Minibinder design against methylated-DNA--[protein]-cysteine S-methyltransferase

The target is methylated-DNA--[protein]-cysteine S-methyltransferase from Limosilactobacillus gastricus.

Target sequence: MIRTNWQSPLGEITILSDHQFLFGLWFKQANHYGAHYQLDEIALGTTDVADLTINWLTQYFNHQIVDPRLIPVHPVGTPFQMVVWQQLREIPYGQAKTYRELAQTLHSSPRAIGNAVGRNPISIIIPCHRILNVHQQMTGYAGGIARKQFLLELEGIPFKD

Starting binder: MRKFSKKEQLKMVRRQFEHELKEYDEFVRKNGGKSDDDKKQAEILLILIIKTYIDPLKIIKKQ

The predicted pose of the binder on its target:
């Protein structure tokens, strides 16, 4: 595995990849930064996957709708987390879902959904920022509410303060 | 940065779909059959993987 640092419009992003897959994408100092990986023990460098991911992110931050399926993701977590993250991937650019909607689909609770959403290891590409409460409010984001607000505004997703 | 053709994009998406189906097989092997809740989650995961990749129009929306 290789750790790659990239400067985004929202601050530094750490990308964790190998020659086949993207394993992680975190804003520096986000909640659950690095997941279970010991990032300080992973060598700095780049991979073709990291370069592909940076190109995708560059287009995304330039207001382009880019297909996230082009990025070879490999998120690692519990069975429940993986199901929740897969559900997040169904939310199209410019749209939002509620924690309650996901909970109903997955026969769970909004609290359990929120916990799994907050542990998403691949920010933006697995779009956990597209989840709001039933009142269309931002209640949390691993990278901080200011970053969530920016991402929602970039995509044109309405929300309430 | 290089713009991918529609044919190239479909190949990249198909390769990832095949990978996620392989991971699904591992998910079922590791977690399947342990409880009714585990079986339900495995079924939901497969449906979601298929749903993610059955709509090629998500690529076309950029055209």
């Amino acid at each position: 595995m290789i750790r790659t640092n990239w400067q985004s419009p929202l601050g530094e992003i750490t990308i964790l990849s190998d020659h086949q897959f993207l394993f992680g994408l975190w804003f520096k100092q986000a909640n659950h930064y690095g997941a279970h990986y010991q990032l300080d023990e992973i060598a700095l460098g780049t991979t073709d996957v990291a370069d592909l991911t940076i190109n995708w992110l560059t287009q995304y931050f330039n207001h382009q709708i880019v297909d996230p399926r082009l990025i070879p993701v490999h998120p690692v977590g519990t069975p429940f987390q993986m199901v929740v993250w897969q559900q997040l991937r169904e939310i199209p650019y410019g749209q939002a879902k509620t924690y309650r909607e996901l909970a109903q689909t997955l026969h769970s609770s909004p609290r359990a959904i929120g916990n799994a959403v907050g542990r998403n290891p691949i920010s933006i590409i697995i779009p956990c920022h597209r989840i709001l409460n039933v009142h269309q409010q931002m209640t949390g984001y691993a990278g901080g509410i200011a970053r969530k607000q920016f991402l929602l505004e970039l995509e044109g997703i309405p929300f309430k303060d | 940065m290089r713009k991918f053709s529609k044919k190239e994009q479909l190949k990249m998406v198909r390769r990832q779909f095949e990978h996620e189906l392989k991971e699904y097989d591992e998910f079922v092997r590791k977690n399947g059959g342990k409880s009714d809740d585990d079986k339900k989650q495995a079924e939901i995961l497969l449906i979601l993987i298929i749903k993610t990749y059955i709509d090629p129009l998500k690529i076309i929306k950029k055209q």

All structures and effects on binding described here come from computation, and none has been measured.

1. Q9N/Y53A ranks lower than the start, which remains the working design. Binder Q9, in helix 1, rests against target L70, while binder Y53, in helix 2, lies on target R69 and hydrogen-bonds to R89. The variant has no reliable placement. Shorter side chains may fall short of these partners, but neither mutation can be blamed alone.

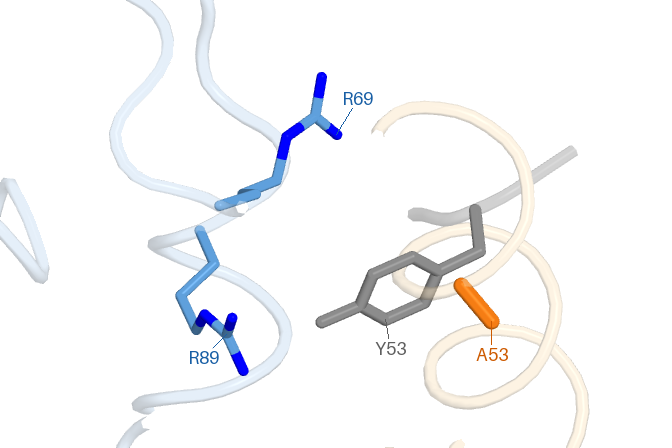
Y53A, with the old side chain in gray, the new one in orange, and target R69 and R89 in blue. Dashes in these pictures mark polar contacts in a single prediction; the discussion ignores those that don't recur across predictions.

2. Q9F is predicted to bind worse. An aromatic ring might seem a good partner for target L70, which the glutamine touches, but the model cannot settle on a pose. The site may not accommodate such a bulky, rigid group.

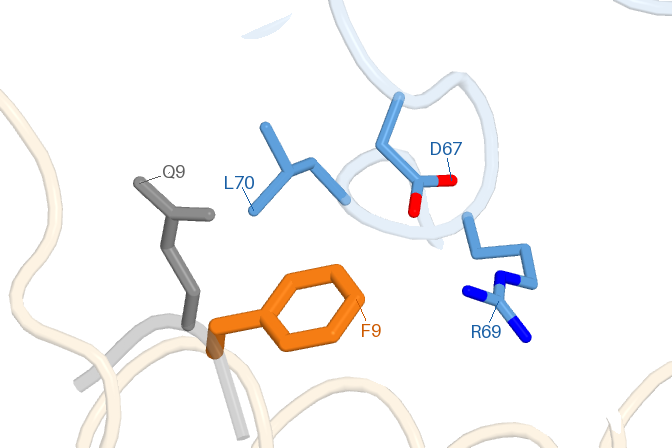
Q9F beside target D67, R69 and L70.

3. E20R is predicted to be damaging. Binder E20, in helix 1, forms a salt bridge with target R89. Putting a long, positive side chain next to that arginine plausibly causes repulsion, though the variant's position is too uncertain to confirm it.

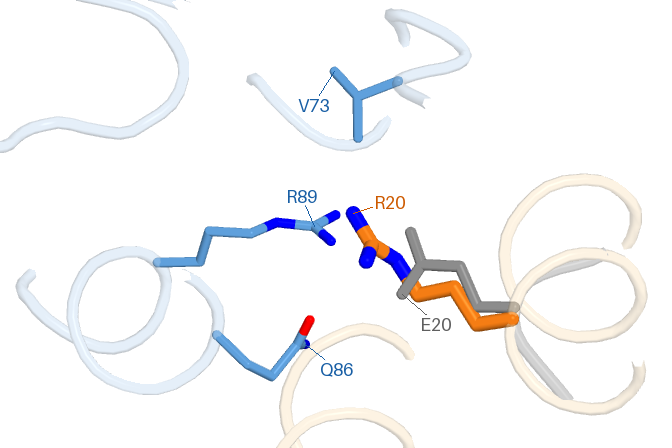
E20R laid onto the earlier pose, with target V73, Q86 and R89.

4. With V13I/Q16K, the design ranks far lower. In helix 1, binder V13 touches target R69, and binder Q16 lies against target P72 while hydrogen-bonding to the V73 backbone. No dependable pose emerges. Lysine may be a poor substitute for the amide at that backbone site, although the larger isoleucine could also contribute.

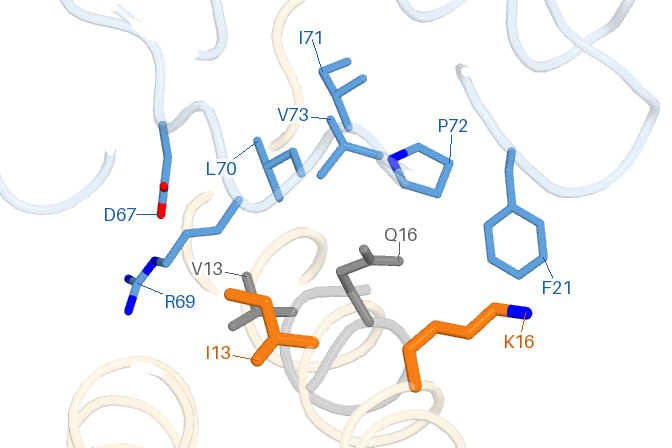
V13I/Q16K laid onto the earlier pose, near target R69, L70, P72 and V73.

5. D55G/K62E is predicted to bind worse. Both positions are in helix 2, where binder D55 only grazes target R69 and binder K62 has no lasting partner. These contacts explain little, and the new ones are unresolved. Glycine may destabilize the helix.

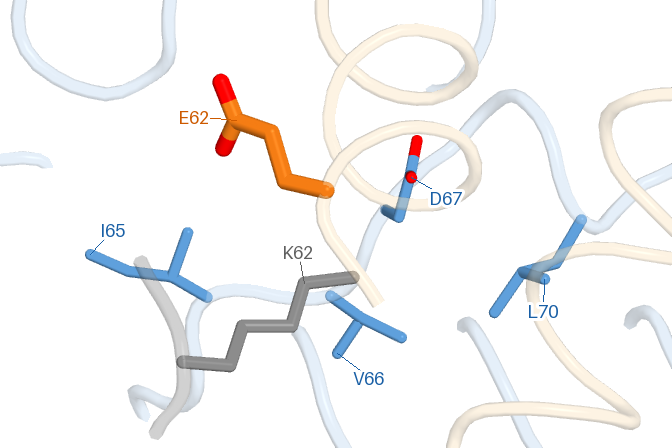
K62E laid onto the earlier pose, with target I65, V66, D67 and L70.

6. F4V/E20A ranks lower. It takes away both the ring that the binder's N-terminal loop sets against target L52 and the charge that pairs with target R89. The variant cannot be placed with confidence. Reduced hydrophobic cover of L52 is a possible cause, but this step does not separate the mutations.

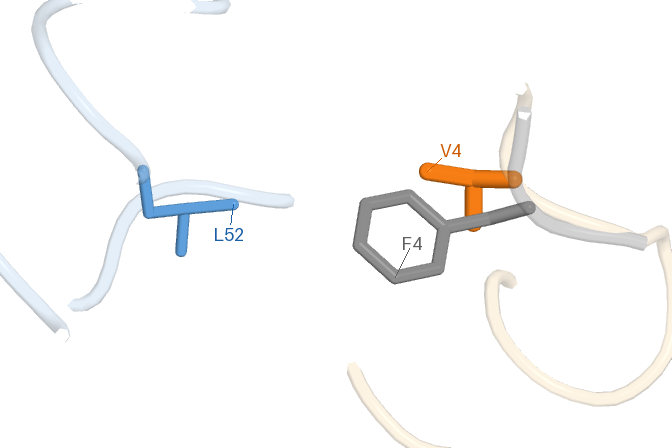
F4V laid onto the earlier pose, next to target L52.

7. The pair M12F/K62N is predicted to be damaging. Binder M12, in helix 1, leans on target L52, whereas binder K62 makes no persistent contact. Phenylalanine preserves the hydrophobic character, and without a trustworthy pose the reason for the loss is unclear.

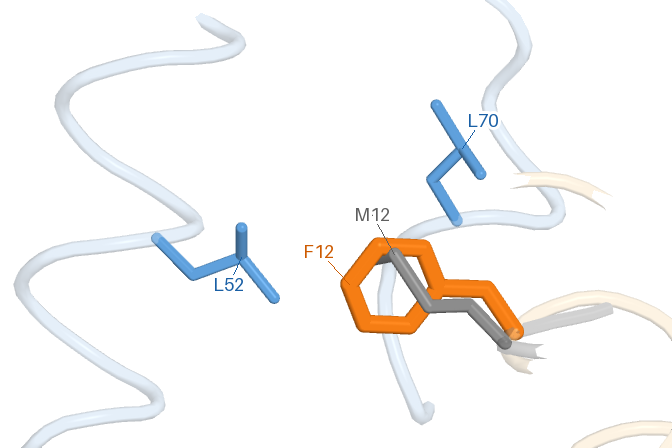
M12F laid onto the earlier pose, with target L52 and L70.

8. N31F/K58I is predicted to bind worse. Binder N31 meets target P79 from the end of helix 1, and binder K58, in helix 2, has no regular partner. The new arrangement is uncertain. Both mutations trade polar groups for hydrophobic ones, which may be left exposed to water.

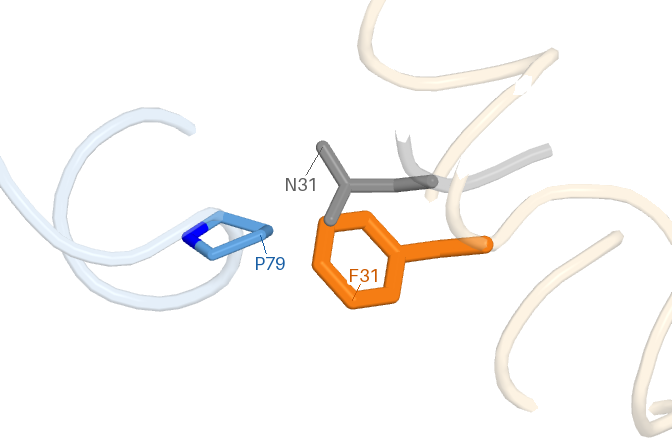
N31F beside target P79.

9. Q16V/Q41M/D55W ranks lower. Binder Q41, in helix 2, only brushes target F80 and V83, as binder D55 does target R69. Valine cannot reproduce the side-chain hydrogen bond from binder Q16 to the target V73 backbone. That loss may matter, but the variant has no clear pose and the three effects are entangled.

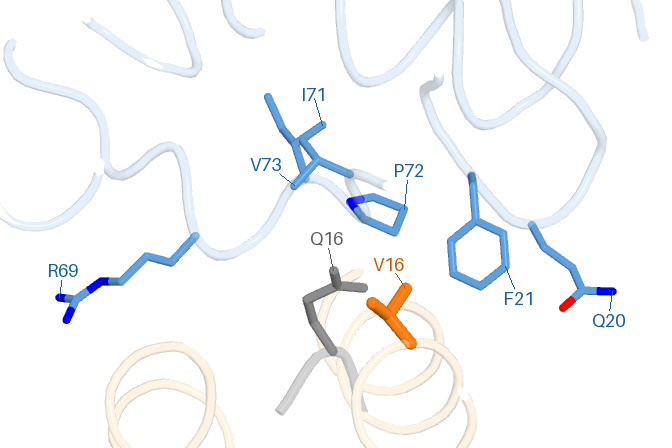
Q16V among target residues including F21, P72 and V73.

10. For H19I/E20Y, predicted binding is worse, so the start is still the working design. Binder H19, in helix 1, sits against target F21 and H74, and binder E20 pairs with target R89. The replacements cannot be located reliably. Isoleucine may match those rings less well than a flat histidine does, or tyrosine may crowd its surroundings.

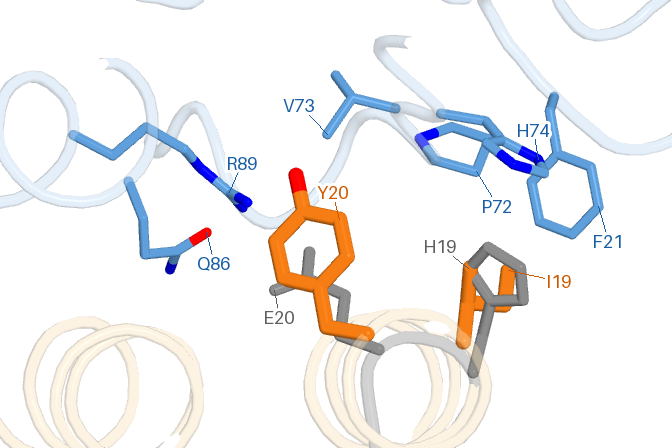
H19I/E20Y laid onto the earlier pose, near target F21, H74, Q86 and R89.

11. I50L/K62R ranks higher and becomes the working design. Neither helix 2 position touches the target consistently, before or after, so direct contacts do not account for the gain. Leucine and arginine generally favor helices somewhat more than the residues they replace, which suggests an indirect effect.

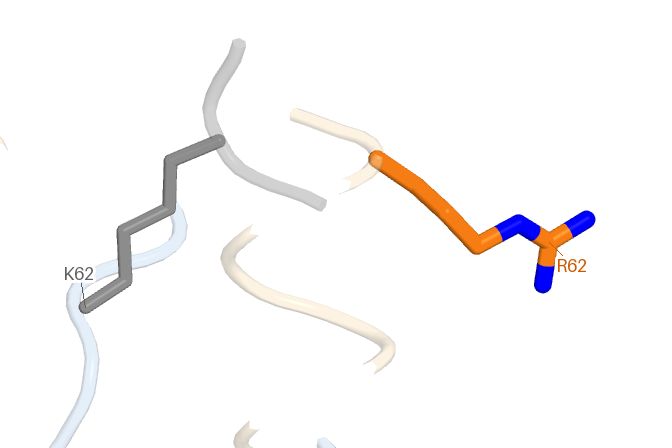
K62R, with the old binder laid onto the new pose and no target residue near enough to draw.

12. M12F/Q16N/T52S is predicted to bind far better, and all three mutations are carried forward. Where binder M12 touches target L52 and L70, F12 touches L52 and P72. Binder N16 keeps the contact with target P72 and the hydrogen bond to the V73 backbone, using a shorter side chain. In helix 2, binder S52 retains the hydrogen bonds to target Q86 and E90, but gives up the threonine's packing against R69 and its backbone hydrogen bonds to R69 and E90. The whole pose shifts: binder R2 gains a salt bridge to target D48 and a backbone hydrogen bond to N55, and binder F4 reaches target D48. Meanwhile, binder Q9, V13 and E23 stop packing against target L70, R69 and H74, respectively. Smaller polar side chains may let the binder seat differently while preserving useful bonds. No mutation earns the credit alone, and since M12F also appears in the lower-ranked step 7, its value may depend on its company.

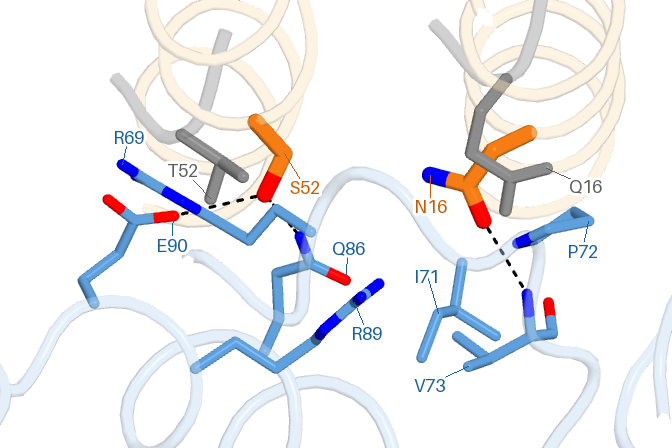
Q16N and T52S with target residues including P72, V73, Q86 and E90.

13. E20N is predicted to be advantageous and joins the working design. Binder E20 has a salt bridge to target R89 and a hydrogen bond to Q86, whereas N20 merely skims Q86. However, binder N16 now hydrogen-bonds to target R89, so a small neutral amide may free that arginine for a different partner. The salt bridge is dispensable in this pose, which cautions against blaming its loss alone for steps 3, 6 and 10. Those steps use other side chains in an earlier background.

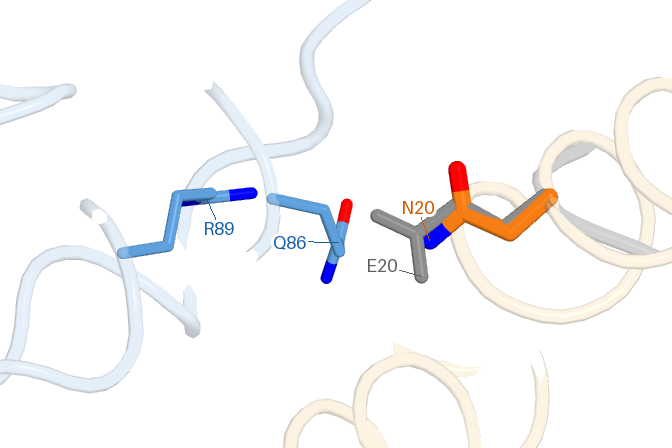
E20N beside target Q86 and R89.

14. R15A/L45F ranks higher and is kept. Binder R15, in helix 1, hydrogen-bonds to the backbone of target H19 and Q20 and lies along Q20 and F21, while alanine retains only a faint touch on F21. In helix 2, binder F45 keeps the leucine's contacts with target V83 and Q86 and adds M82. Binder F12 also gains target D48 and V49, and binder I49 settles against target Q86. Broader packing plausibly outweighs the lost hydrogen bonds, though each mutation's share is unknown.

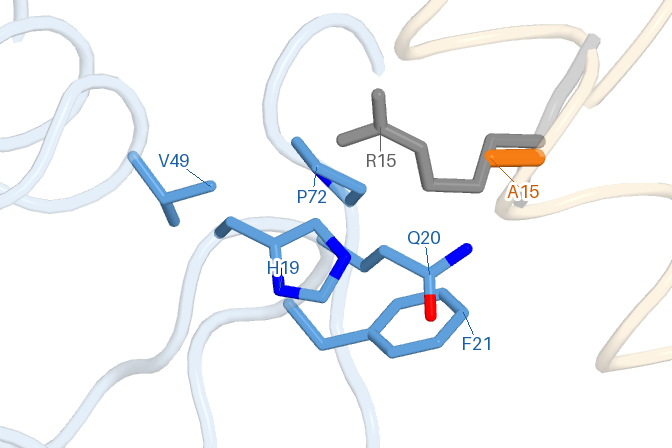
R15A with target H19, Q20, F21, V49 and P72.

15. R2K/I59T ranks about the same, leaving the working design unchanged. In the binder's N-terminal loop, K2 preserves the arginine's salt bridge to target D48 and its backbone hydrogen bond to N55. Binder I59, in helix 2, rests on target D67, while T59 only grazes D67 and L70. That packing appears to contribute little.

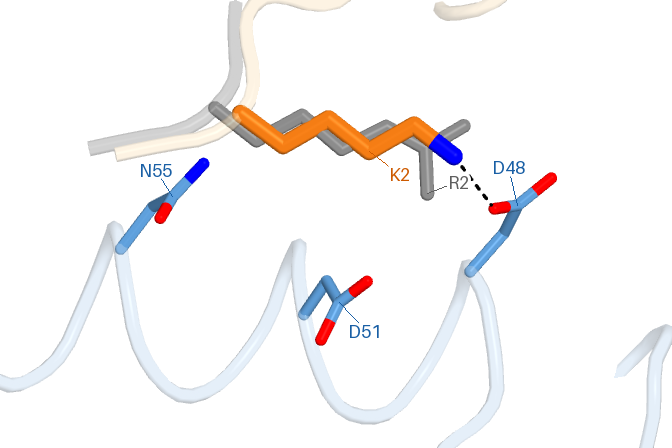
R2K near target D48, D51 and N55.

16. R2K alone is predicted to be tolerated, with essentially no change in rank, and is not adopted. Lysine again holds target D48 and N55, and here it also touches D51. Either positive side chain seems to serve beside this acidic patch.

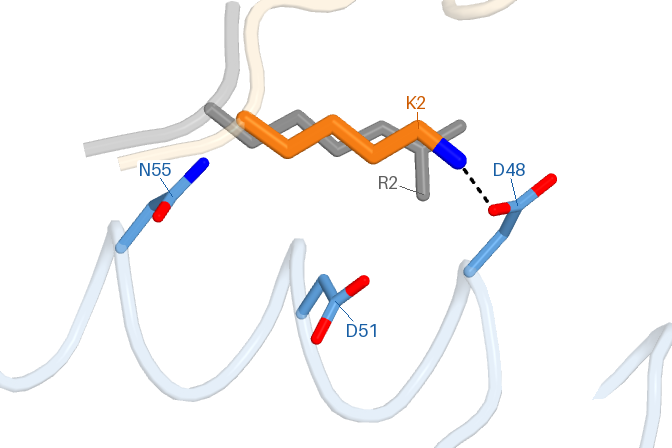
The single mutation R2K with target D48, D51 and N55.

17. V13L/I44Y/L48Q is predicted to bind far worse and is dropped. In the working design, binder V13 touches target L70. On helix 2, binder I44 lies against target T105 and L106, and binder L48 against target Q86, Q87 and E90. The variant has no credible placement. Tyrosine may be too large and glutamine too polar for this face, but position 13 is also suspect, as it is enlarged in the large loss of step 4 too.

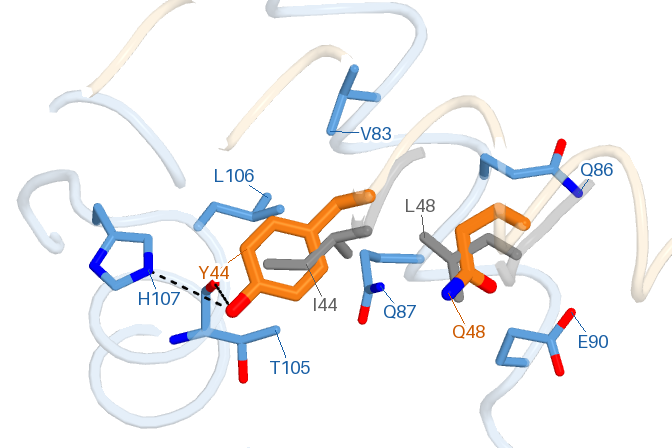
I44Y and L48Q with target residues including Q86, Q87, E90, T105 and L106.

The best design overall comes from step 14 and carries M12F/R15A/Q16N/E20N/L45F/I50L/T52S/K62R. It ranks far higher than the start, and its interface is predicted with confidence.

Final binder: MRKFSKKEQLKFVRANFEHNLKEYDEFVRKNGGKSDDDKKQAEIFLILILKSYIDPLKIIKRQ

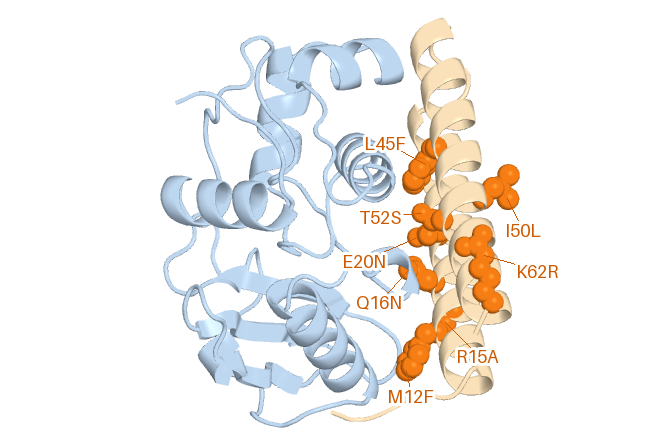
The final complex, with the target in pale blue, the binder in pale orange and side chains that differ from the start as orange spheres.

Against this target, the predictions favor hydrophobic cover of two patches. Binder F4 and F12 gather around target L52, with F12 extending to V49 and P72. Binder F27 and F45 cover target P79, M82 and V83, and the aliphatic binder residues I44, L48 and I49 continue that face over target L106, Q86 and Q87.

Between these patches, the models prefer compact, neutral polar groups. Binder N16 bonds to the target V73 backbone and R89, binder S52 bonds to target Q86 and E90, and asparagine at binder position 20 is the only gain traced to a single mutation. At the edge, either arginine or lysine at binder position 2 suits target D48, and binder D55 pairs with target R69 in the final model.

The predictions argue against arginine at binder position 20 and phenylalanine at 9, at least in the starting background. With less certainty, because the mutations come in groups, they also discourage losing the amide at 16, shrinking F4, enlarging V13, replacing D55, or putting bulky or polar groups at 44 and 48. They do not favor preserving every polar contact, since designs here can give up a salt bridge or hydrogen bonds and still rank higher as other contacts form.